# Mutating an antibody Fv against a bacterial DUF1508 protein

The target was a DUF1508 domain-containing protein from Bacteria: MGKFIIKATKTGFTFSLKAGNGEVIATGGEVYNTLANAKNGIASVAKNAPVANLEDQTIEGFQTETNPKFEIYKDKSGEFRFRLKARNGEIIAASEGYVKKDSCKKGIASVRKNAVDAPVIEPEPEK

The starting Fv, numbered sequentially along each of its heavy (H:) and light (L:) chains, was: VH: QVQLVQSGAEVKKPGASVKVSCKAFGYNFTDGNMHWVRQAPGQGLEWVGWIDPNDGSTNYAQKFQGRVTMTRDTSISTAYMELSRLRSDDTAVYYCARQGLFHAELGIWGQGTMVTVSS VL: DIQMTQSPSSVSASVGDRVTIACRASESIGEYLNWYQQRPGKAPQLLIYAIIRLASGVPSRFSGSGSGTDFTLTINSLQPEDFATYYCQQGFDGVITFGGGTKLEIK

Predicted starting complex, target first:
Amino acid sequence: MGKFIIKATKTGFTFSLKAGNGEVIATGGEVYNTLANAKNGIASVAKNAPVANLEDQTIEGFQTETNPKFEIYKDKSGEFRFRLKARNGEIIAASEGYVKKDSCKKGIASVRKNAVDAPVIEPEPEK
Amino acid sequence: QVQLVQSGAEVKKPGASVKVSCKAFGYNFTDGNMHWVRQAPGQGLEWVGWIDPNDGSTNYAQKFQGRVTMTRDTSISTAYMELSRLRSDDTAVYYCARQGLFHAELGIWGQGTMVTVSS
Amino acid sequence: DIQMTQSPSSVSASVGDRVTIACRASESIGEYLNWYQQRPGKAPQLLIYAIIRLASGVPSRFSGSGSGTDFTLTINSLQPEDFATYYCQQGFDGVITFGGGTKLEIK
């Protein structure tokens, strides 16, 4: 079962989506100013991931898809990554690099599955 | 810099329990699951289980279900493994090892804790 | 559980040789295949992760390859310090399984 983990940083809040094998399969698209905003980002991922289109930008001559969408692209080191865009084009989740495209596609499938009804683990309160 | 420091060697009798500690230095303790792996003398590596320091959730190898308990104390960046009802074939070096965030690799290992179970 | 079969169980080789070690998973494990080196009396150390990625400080004579269920660790131009036991490991499904190990002895 997947879970979202929110962590407080010096500049705000971040979140990650963790699969049952302990892997972080996606991180939020930004550092959020407040805990509430991070929770809103999580809700956006949960809403969009199951229904988002897939645009594989690594295929020569690929066709653009409408938002919400996952985009697969190659990073500077030649590894495959995905990002999830909300309806307005905002990046709401992103992955780390994958050596193989098939693994990147499995990561997308994992986000679609694990984001739905995932519990949210909040940071410990300041003492 | 980044390291895992384990508690000292233990000698136990059959039927007793042992609790090994693993203190993390130089990284955010809640970044990555903490694994426990044992190695009997002259043998290979055997996975015992992991704990997620974020929420304390665990996953144990089937062989150890009902005998192992993993806990953590985030305030002192320390993970614990307790193994009960010890048998002579539990004699091993017990390692803690930190899982990386993205690839399930065990990148940082403790020095190991020898646990000897003898009558 | 996913079983990891490692071969050979031991190998004796000379400095400068090219050595290969095989690891087979009982089912497909994606990129969740890692390799460890364990020198006598020491804790294991991560050598290669995600099939091909060298851990920090690992010399380029080490390389990994494979996909699906069949994986290989290669040491090109074996050095005296490479005397160790090598383990493969899968982490695909939240359960960790190690191969049985390959002891590399240097003549």
């Amino acid at each position: 079962m997947g879970k979202f983990i929110i962590k407080a940083t010096k500049t705000g809040f971040t979140f990650s989506l963790k699969a049952g094998n302990g892997e972080v399969i996606a991180t939020g698209g930004e550092v959020y100013n407040t805990l509430a905003n991070a929770k809103n980002g999580i809700a956006s991922v949960a809403k969009n991931a199951p229904v988002a289109n897939l645009e594989d930008q690594t295929i020569e001559g690929f066709q653009t898809e409408t938002n919400p969408k996952f985009e697969i692209y190659k990073d500077k080191s030649g590894e495959f990554r995905f990002r999830l865009k909300a309806r307005n084009g905002e990046i709401i989740a992103a992955s780390e690099g994958y050596v193989k495209k098939d693994s990147c596609k499995k990561g997308i499938a994992s986000v679609r599955k694990n984001a739905v009804d995932a519990p949210v683990i909040e940071p410990e309160p300041e003492k | 810099q980044v390291q895992l420091v384990q508690s000292g060697a233990e000698v136990k009798k059959p039927g007793a329990s042992v609790k090994v500690s693993c203190k993390a230095f130089g990284y955010n303790f809640t970044d990555g699951n903490m694994h426990w792996v044992r190695q009997a003398p002259g043998q290979g590596l055997e996975w015992v289980g992991w704990i997620d320091p974020n929420d304390g959730s665990t996953n144990y190898a089937q062989k150890f279900q009902g005998r192992v308990t993993m806990t953590r104390d985030t305030s002192i960046s320390t993970a614990y493994m307790e193994l009960s009802r010890l048998r002579s074939d539990d004699t091993a070096v017990y390692y803690c090892a930190r899982q990386g965030l993205f690839h399930a690799e065990l990148g940082i290992w403790g020095q190991g804790t020898m646990v000897t179970v003898s009558s | 559980d996913i079983q990891m079969t490692q071969s050979p169980s031991s190998v004796s080789a000379s400095v400068g040789d090219r050595v290969t070690i095989a690891c087979r998973a009982s089912e497909s494990i994606g990129e969740y295949l890692n390799w460890y080196q364990q020198r006598p009396g020491k804790a294991p150390q991560l050598l290669i992760y995600a099939i091909i990625r060298l851990a920090s400080g690992v010399p380029s004579r080490f390389s990994g390859s494979g996909s699906g269920t069949d994986f290989t660790l290669t040491i090109n131009s074996l050095q005296p310090e490479d005397f160790a036991t090598y383990y493969c490991q899968q982490g695909f499904d939240g359960v960790i399984t190690f191969g049985g190990g390959t002891k590399l002895e240097i003549k």

All structures and binding effects here are model predictions, so please don't take them for experimental findings.

## H:p.Asn54Leu

The H:p.Asn54Leu variant showed far poorer predicted binding than the start. H:Asn54, in CDR-H2, had rested against target Ile5, and with leucine the complex could not be placed reliably. Leucine beside isoleucine looks reasonable on paper, so that contact alone did not explain the loss.

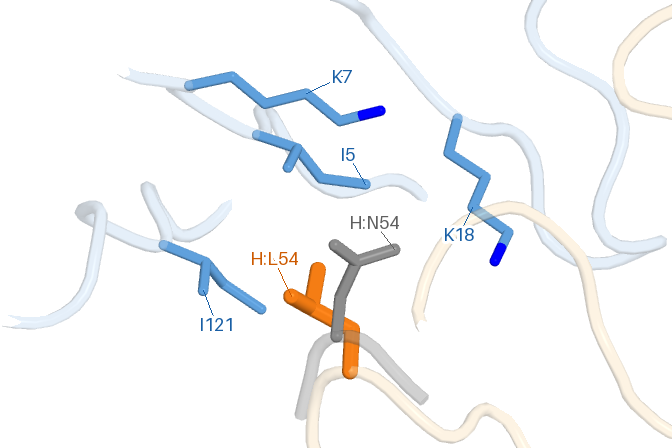
H:p.Asn54Leu with target Ile5, Lys7, Lys18 and Ile121, showing the old side chain in gray, the new one in orange and target residues in blue. Throughout, dashed lines are the polar contacts of just the one model drawn; a bond that most other predictions lack is treated as absent in the text.

## H:p.Asp55Lys

When H:p.Asp55Lys went into the starting binder, predicted affinity fell sharply. This CDR-H2 aspartate had formed a salt bridge with target Lys3, and the variant had no trustworthy binding mode. Reversing the charge probably turned attraction into repulsion.

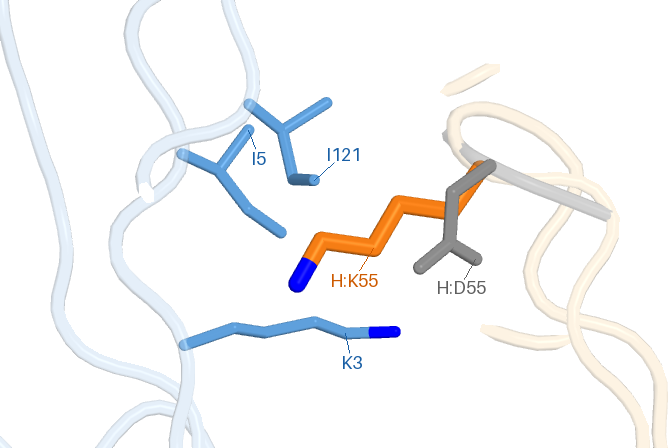
H:p.Asp55Lys laid onto the earlier design's pose, with target Lys3, Ile5 and Ile121.

## H:p.Asn54Asp

Under H:p.Asn54Asp, computed affinity moved steeply downward, leaving the start as the running best. Asparagine's contact with target Ile5 again gave way to an uncertain pose. Aspartate has nearly the same shape, so together with the leucine result this suggested a need for a polar but uncharged side chain.

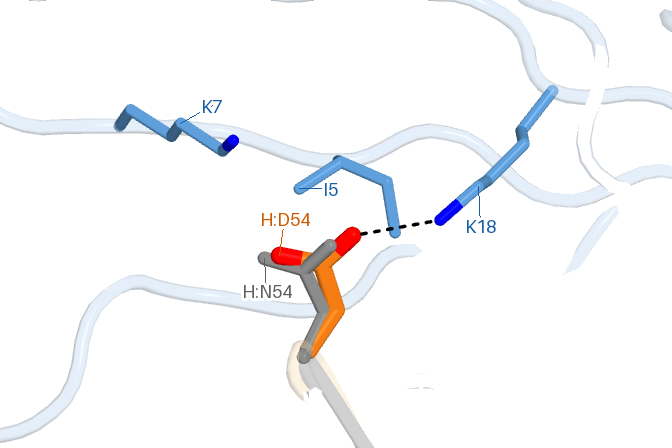
H:p.Asn54Asp with target Ile5, Lys7 and Lys18.

## L:p.Glu31Leu and L:p.Arg53Lys

Modeling suggested that, upon L:p.Glu31Leu and L:p.Arg53Lys, the binder roughly retained its affinity. L:Glu31 in CDR-L1 had hydrogen-bonded to target Ser103 and the backbone of Val99 and Lys100, whereas leucine only grazed Ser103. L:Arg53 in CDR-L2 had formed salt bridges with target Glu79 and Glu96 and hydrogen-bonded to the Gly97 backbone, whereas lysine just brushed Glu79 and Val99. Those polar contacts may have been worth little more than the contacts with water they replaced. Neither mutation was kept.

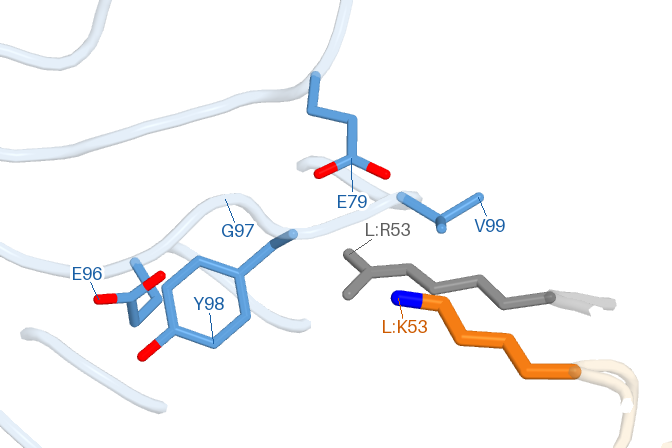
L:p.Arg53Lys with target Glu79, Glu96, Gly97, Tyr98 and Val99.

## L:p.Gly94Glu

The L:p.Gly94Glu variant showed better predicted binding and became the running best. The CDR-L3 glycine had hardly reached target Gly20 and Asn21. Glutamate settled against Gly20, and the backbone of L:Gly91 gained a hydrogen bond to target Asn21. Replacing a flexible glycine may have steadied the loop.

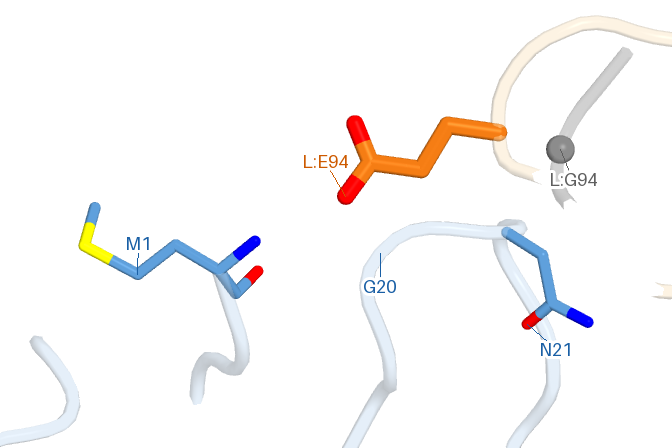
L:p.Gly94Glu with target Met1, Gly20 and Asn21.

## H:p.Leu101Tyr

With H:p.Leu101Tyr put into the running best, predicted affinity held. In CDR-H3, both residues lay against target Val24 and made a backbone-to-backbone hydrogen bond with it, a bond that needs no particular side chain. L:Arg53 also picked up contact with target Val99, to no evident benefit, and leucine stayed.

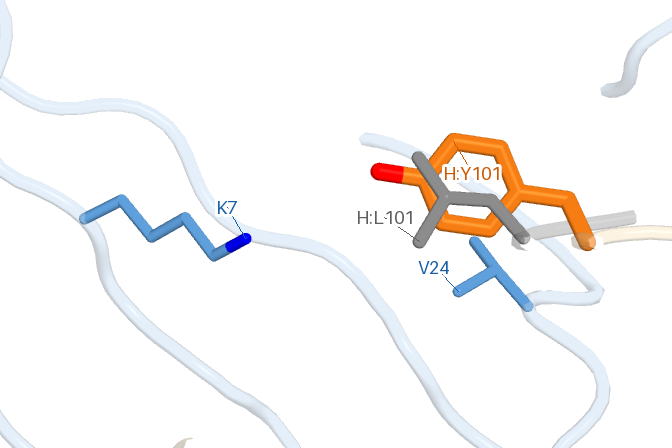
H:p.Leu101Tyr with target Lys7 and Val24.

## L:p.Gly30Asp

Under L:p.Gly30Asp, modeled affinity moved upward. This CDR-L1 glycine had made no lasting target contact, while aspartate hydrogen-bonded to Ser103 in a target helix. The carboxylate probably helped by reaching an unused polar partner, and its charge suited target Lys106, a helical turn away. The mutation joined L:p.Gly94Glu in the running best.

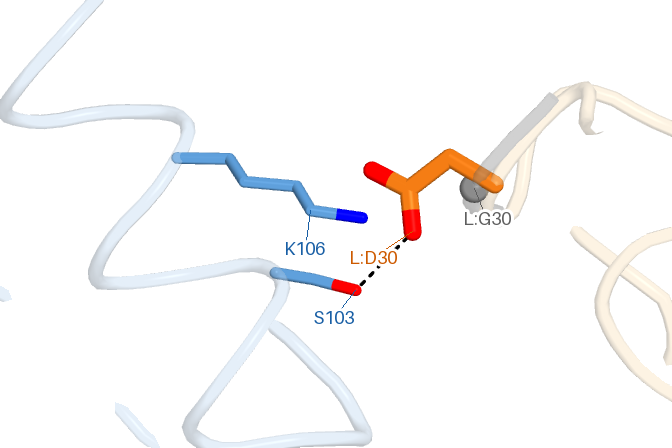
L:p.Gly30Asp with target Ser103 and Lys106.

## H:p.Phe102Glu

Modeling suggested that the binder kept about the same affinity after H:p.Phe102Glu. The CDR-H3 phenylalanine had leaned on target Val24 and Glu96. Glutamate kept only the Glu96 contact and brought two negative charges close together. You would expect a penalty, and the contacts did not explain its absence. The mutation was left out.

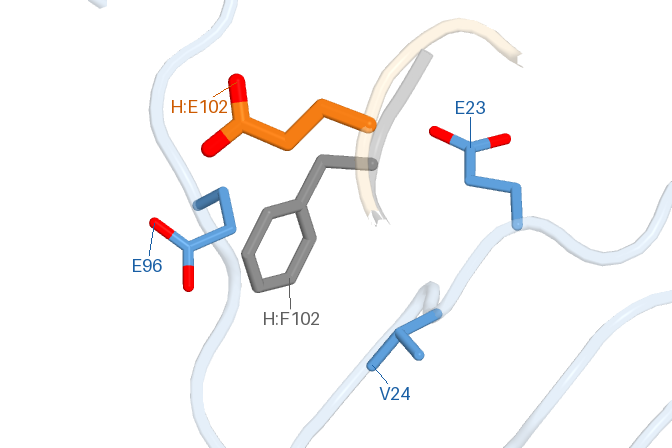
H:p.Phe102Glu with target Glu23, Val24 and Glu96.

## L:p.Glu31Asp

The L:p.Glu31Asp variant showed essentially unchanged predicted binding and was set aside. The shorter acid still hydrogen-bonded to target Ser103, but lost its packing there and its bonds to the backbone of target Val99 and Lys100. As in the earlier variant carrying leucine here, those bonds looked dispensable.

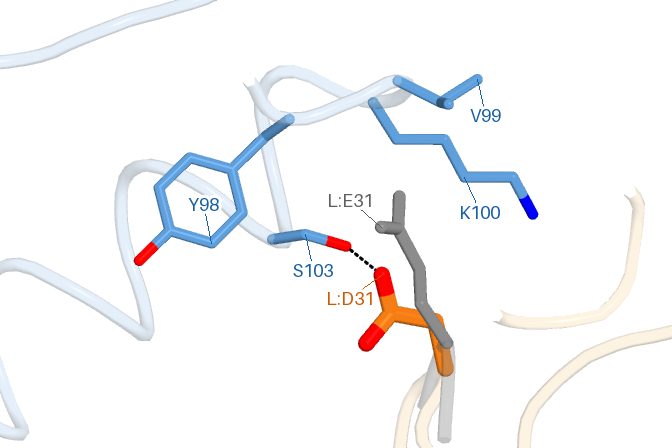
L:p.Glu31Asp with target Tyr98, Val99, Lys100 and Ser103.

## L:p.Glu94His

When L:p.Glu94His was introduced, computed affinity held about level. In the running best, L:Glu94 touched target Gly20 and by now also hydrogen-bonded to the backbone of target Met1. Histidine only skimmed target Gly20 and Asn21, hinting that the earlier gain owed more to losing glycine than to glutamate's own contacts. Glutamate was retained.

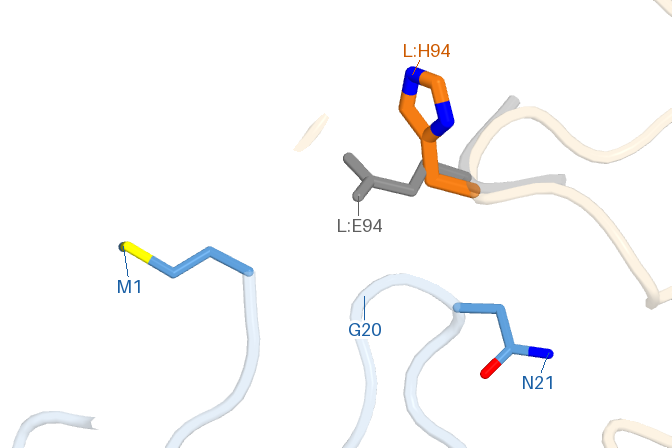
L:p.Glu94His with target Met1, Gly20 and Asn21.

## H:p.Asp55Ile

Under H:p.Asp55Ile, predicted affinity dropped far below that of the running best, and the mutation was rejected. Aspartate had paired with target Lys3 and sat against target Ile121, while isoleucine gave no dependable pose. Since a neutral replacement also fared badly, losing the salt bridge seemed costly even without added repulsion.

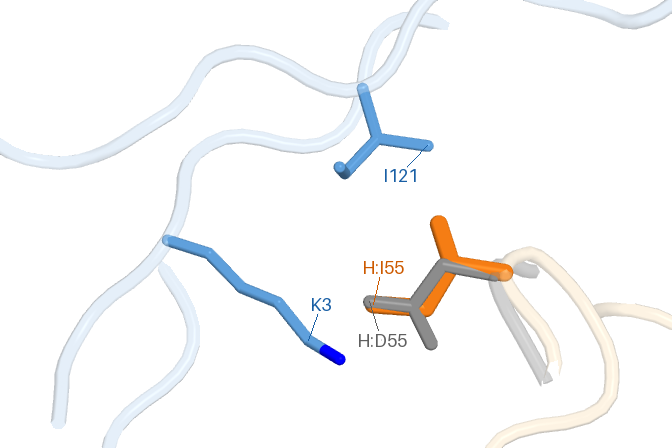
H:p.Asp55Ile laid onto the earlier design's pose, with target Lys3 and Ile121.

## L:p.Tyr32His

Upon L:p.Tyr32His, modeling suggested, the binder more or less retained its affinity. The CDR-L1 tyrosine had both packed against target Glu23 and hydrogen-bonded to it, and histidine preserved only the bond. A smaller ring able to donate to the carboxylate apparently sufficed, but tyrosine stayed.

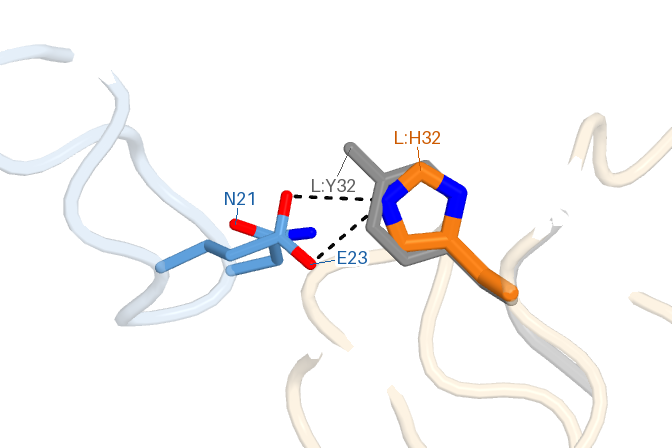
L:p.Tyr32His with target Asn21 and Glu23.

## H:p.Asp31Gln

The H:p.Asp31Gln variant showed much poorer predicted binding and was discarded. The CDR-H1 aspartate had formed a salt bridge with target Lys7, which neutral glutamine scarcely contacted. A new hydrogen bond from H:Asn54 to that lysine did not make up the difference, suggesting that the charge pairing mattered.

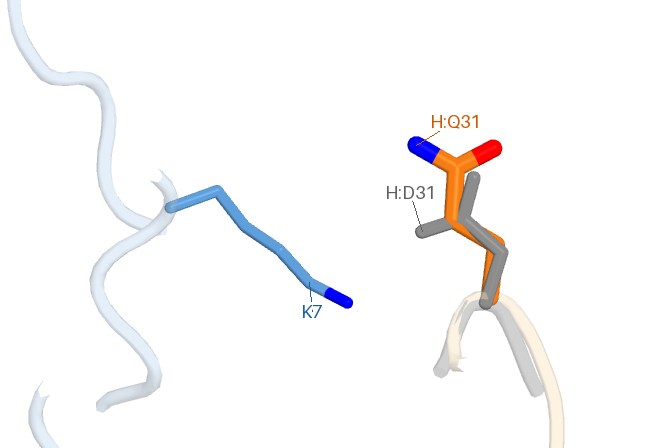
H:p.Asp31Gln with target Lys7.

## L:p.Asp93Ser and L:p.Ile96Phe

When L:p.Asp93Ser and L:p.Ile96Phe went into CDR-L3 together, predicted affinity rose, and both entered the running best. Serine, like the aspartate before it, made only glancing contact with target Asn21. Phenylalanine just reached the same residue, where isoleucine had lacked any steady target contact. Meanwhile, L:Glu31 lost its hydrogen bond to the backbone of target Lys100. These contacts did not explain the gain, and neither mutation was tried alone, so neither could take the credit.

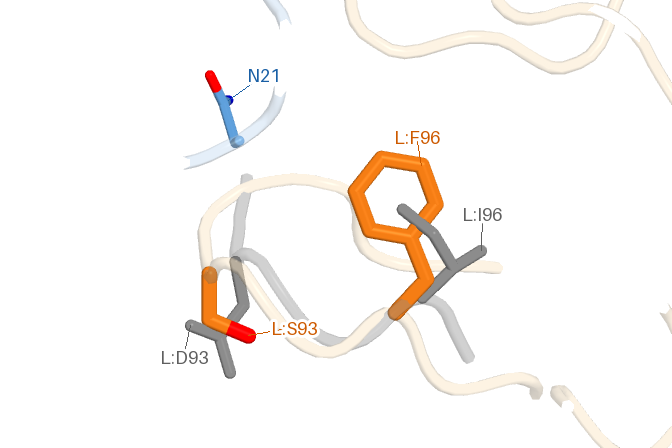
L:p.Asp93Ser and L:p.Ile96Phe with target Asn21.

## H:p.Asp55Ile in the updated background

Under H:p.Asp55Ile, this time on the new running best, modeled affinity again moved far downward. Aspartate's salt bridge to target Lys3 and packing with Ile121 gave way to a complex that could not be positioned with confidence. The altered CDR-L3 evidently did not compensate, and aspartate remained.

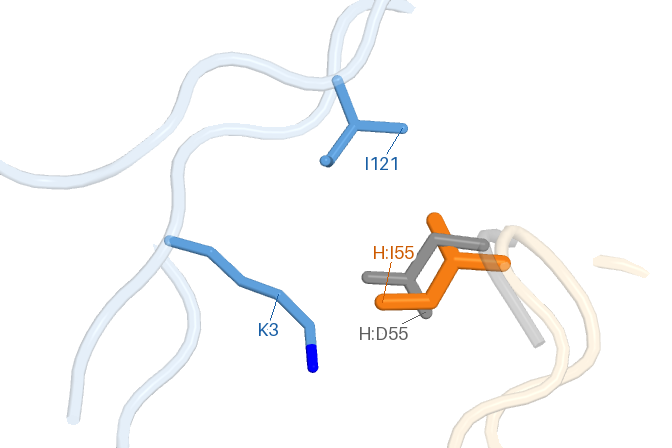
H:p.Asp55Ile with target Lys3 and Ile121.

## H:p.Leu101Asp

Modeling suggested that H:p.Leu101Asp left the binder's affinity about where it was, and the mutation was not adopted. Aspartate kept both the backbone hydrogen bond and the packing with target Val24. Aliphatic, aromatic and acidic residues had all behaved alike here, as you would expect if the main chain did most of the work.

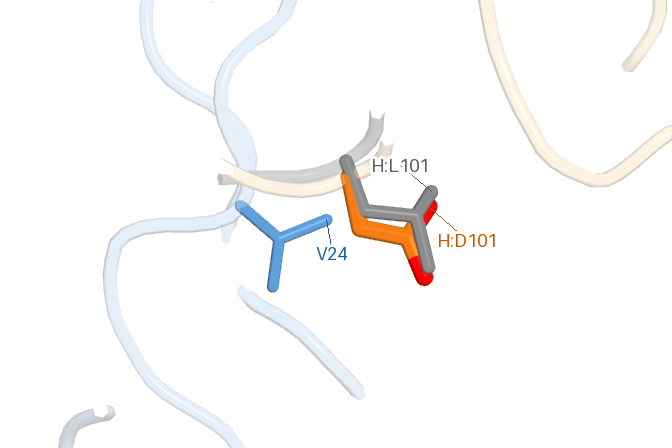
H:p.Leu101Asp with target Val24.

## L:p.Glu94Lys

The L:p.Glu94Lys variant showed practically unchanged predicted binding, so the running best stood. Lysine gave up the bond to the target Met1 backbone and only lightly touched target Gly20 and Asn21. Tolerance of a full charge reversal supported the idea that having a side chain here mattered more than its charge.

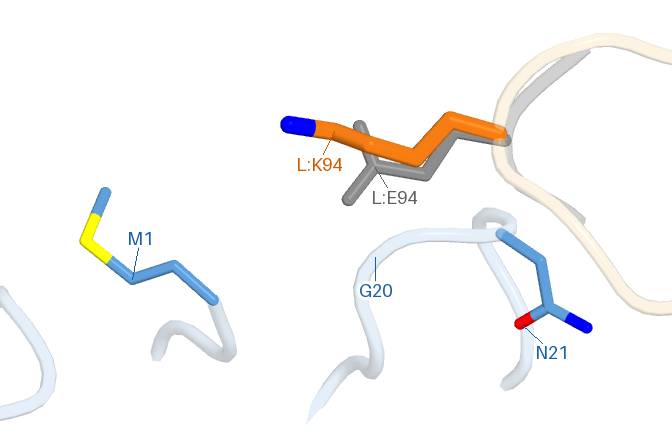
L:p.Glu94Lys with target Met1, Gly20 and Asn21.

## The overall best: L:p.Gly30Asp, L:p.Asp93Ser, L:p.Gly94Glu and L:p.Ile96Phe

The best design carried these four light-chain mutations and the original heavy chain: VH: QVQLVQSGAEVKKPGASVKVSCKAFGYNFTDGNMHWVRQAPGQGLEWVGWIDPNDGSTNYAQKFQGRVTMTRDTSISTAYMELSRLRSDDTAVYYCARQGLFHAELGIWGQGTMVTVSS VL: DIQMTQSPSSVSASVGDRVTIACRASESIDEYLNWYQQRPGKAPQLLIYAIIRLASGVPSRFSGSGSGTDFTLTINSLQPEDFATYYCQQGFSEVFTFGGGTKLEIK

Its predicted binding was far better than the start's, and its interface was modeled with confidence. In this structure, L:Asp30 lay against target Lys106 and formed a salt bridge with it, in place of its earlier hydrogen bond to target Ser103.

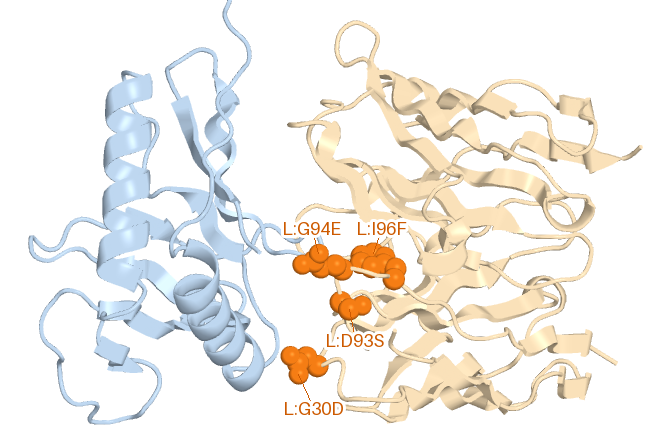
The whole final complex, with the target in pale blue, the binder in pale orange and side chains that differ from the start as orange spheres.

## What this target wanted from a binder

The predictions favored heavy-chain acids facing the lysines on the target's strands, above all H:Asp31 at Lys7 and H:Asp55 at Lys3, along with the neutral amide of H:Asn54 beside target Ile5. H:Asp52 bridged target Lys3 and Lys18 but was never varied. The changes to avoid were neutralizing either tested aspartate, reversing the charge of H:Asp55, and making H:Asn54 hydrophobic or acidic.

On the light chain, the predictions favored aspartate at L:30 facing the target helix, serine at L:93 together with phenylalanine at L:96, and something larger than glycine at L:94, where glutamate, histidine and lysine did about equally well. The substitutions tried at L:31, L:32, L:53, H:101 and H:102 hardly shifted predicted affinity, even when they removed attractive-looking contacts, so those positions appeared to leave the most freedom in side chain choice.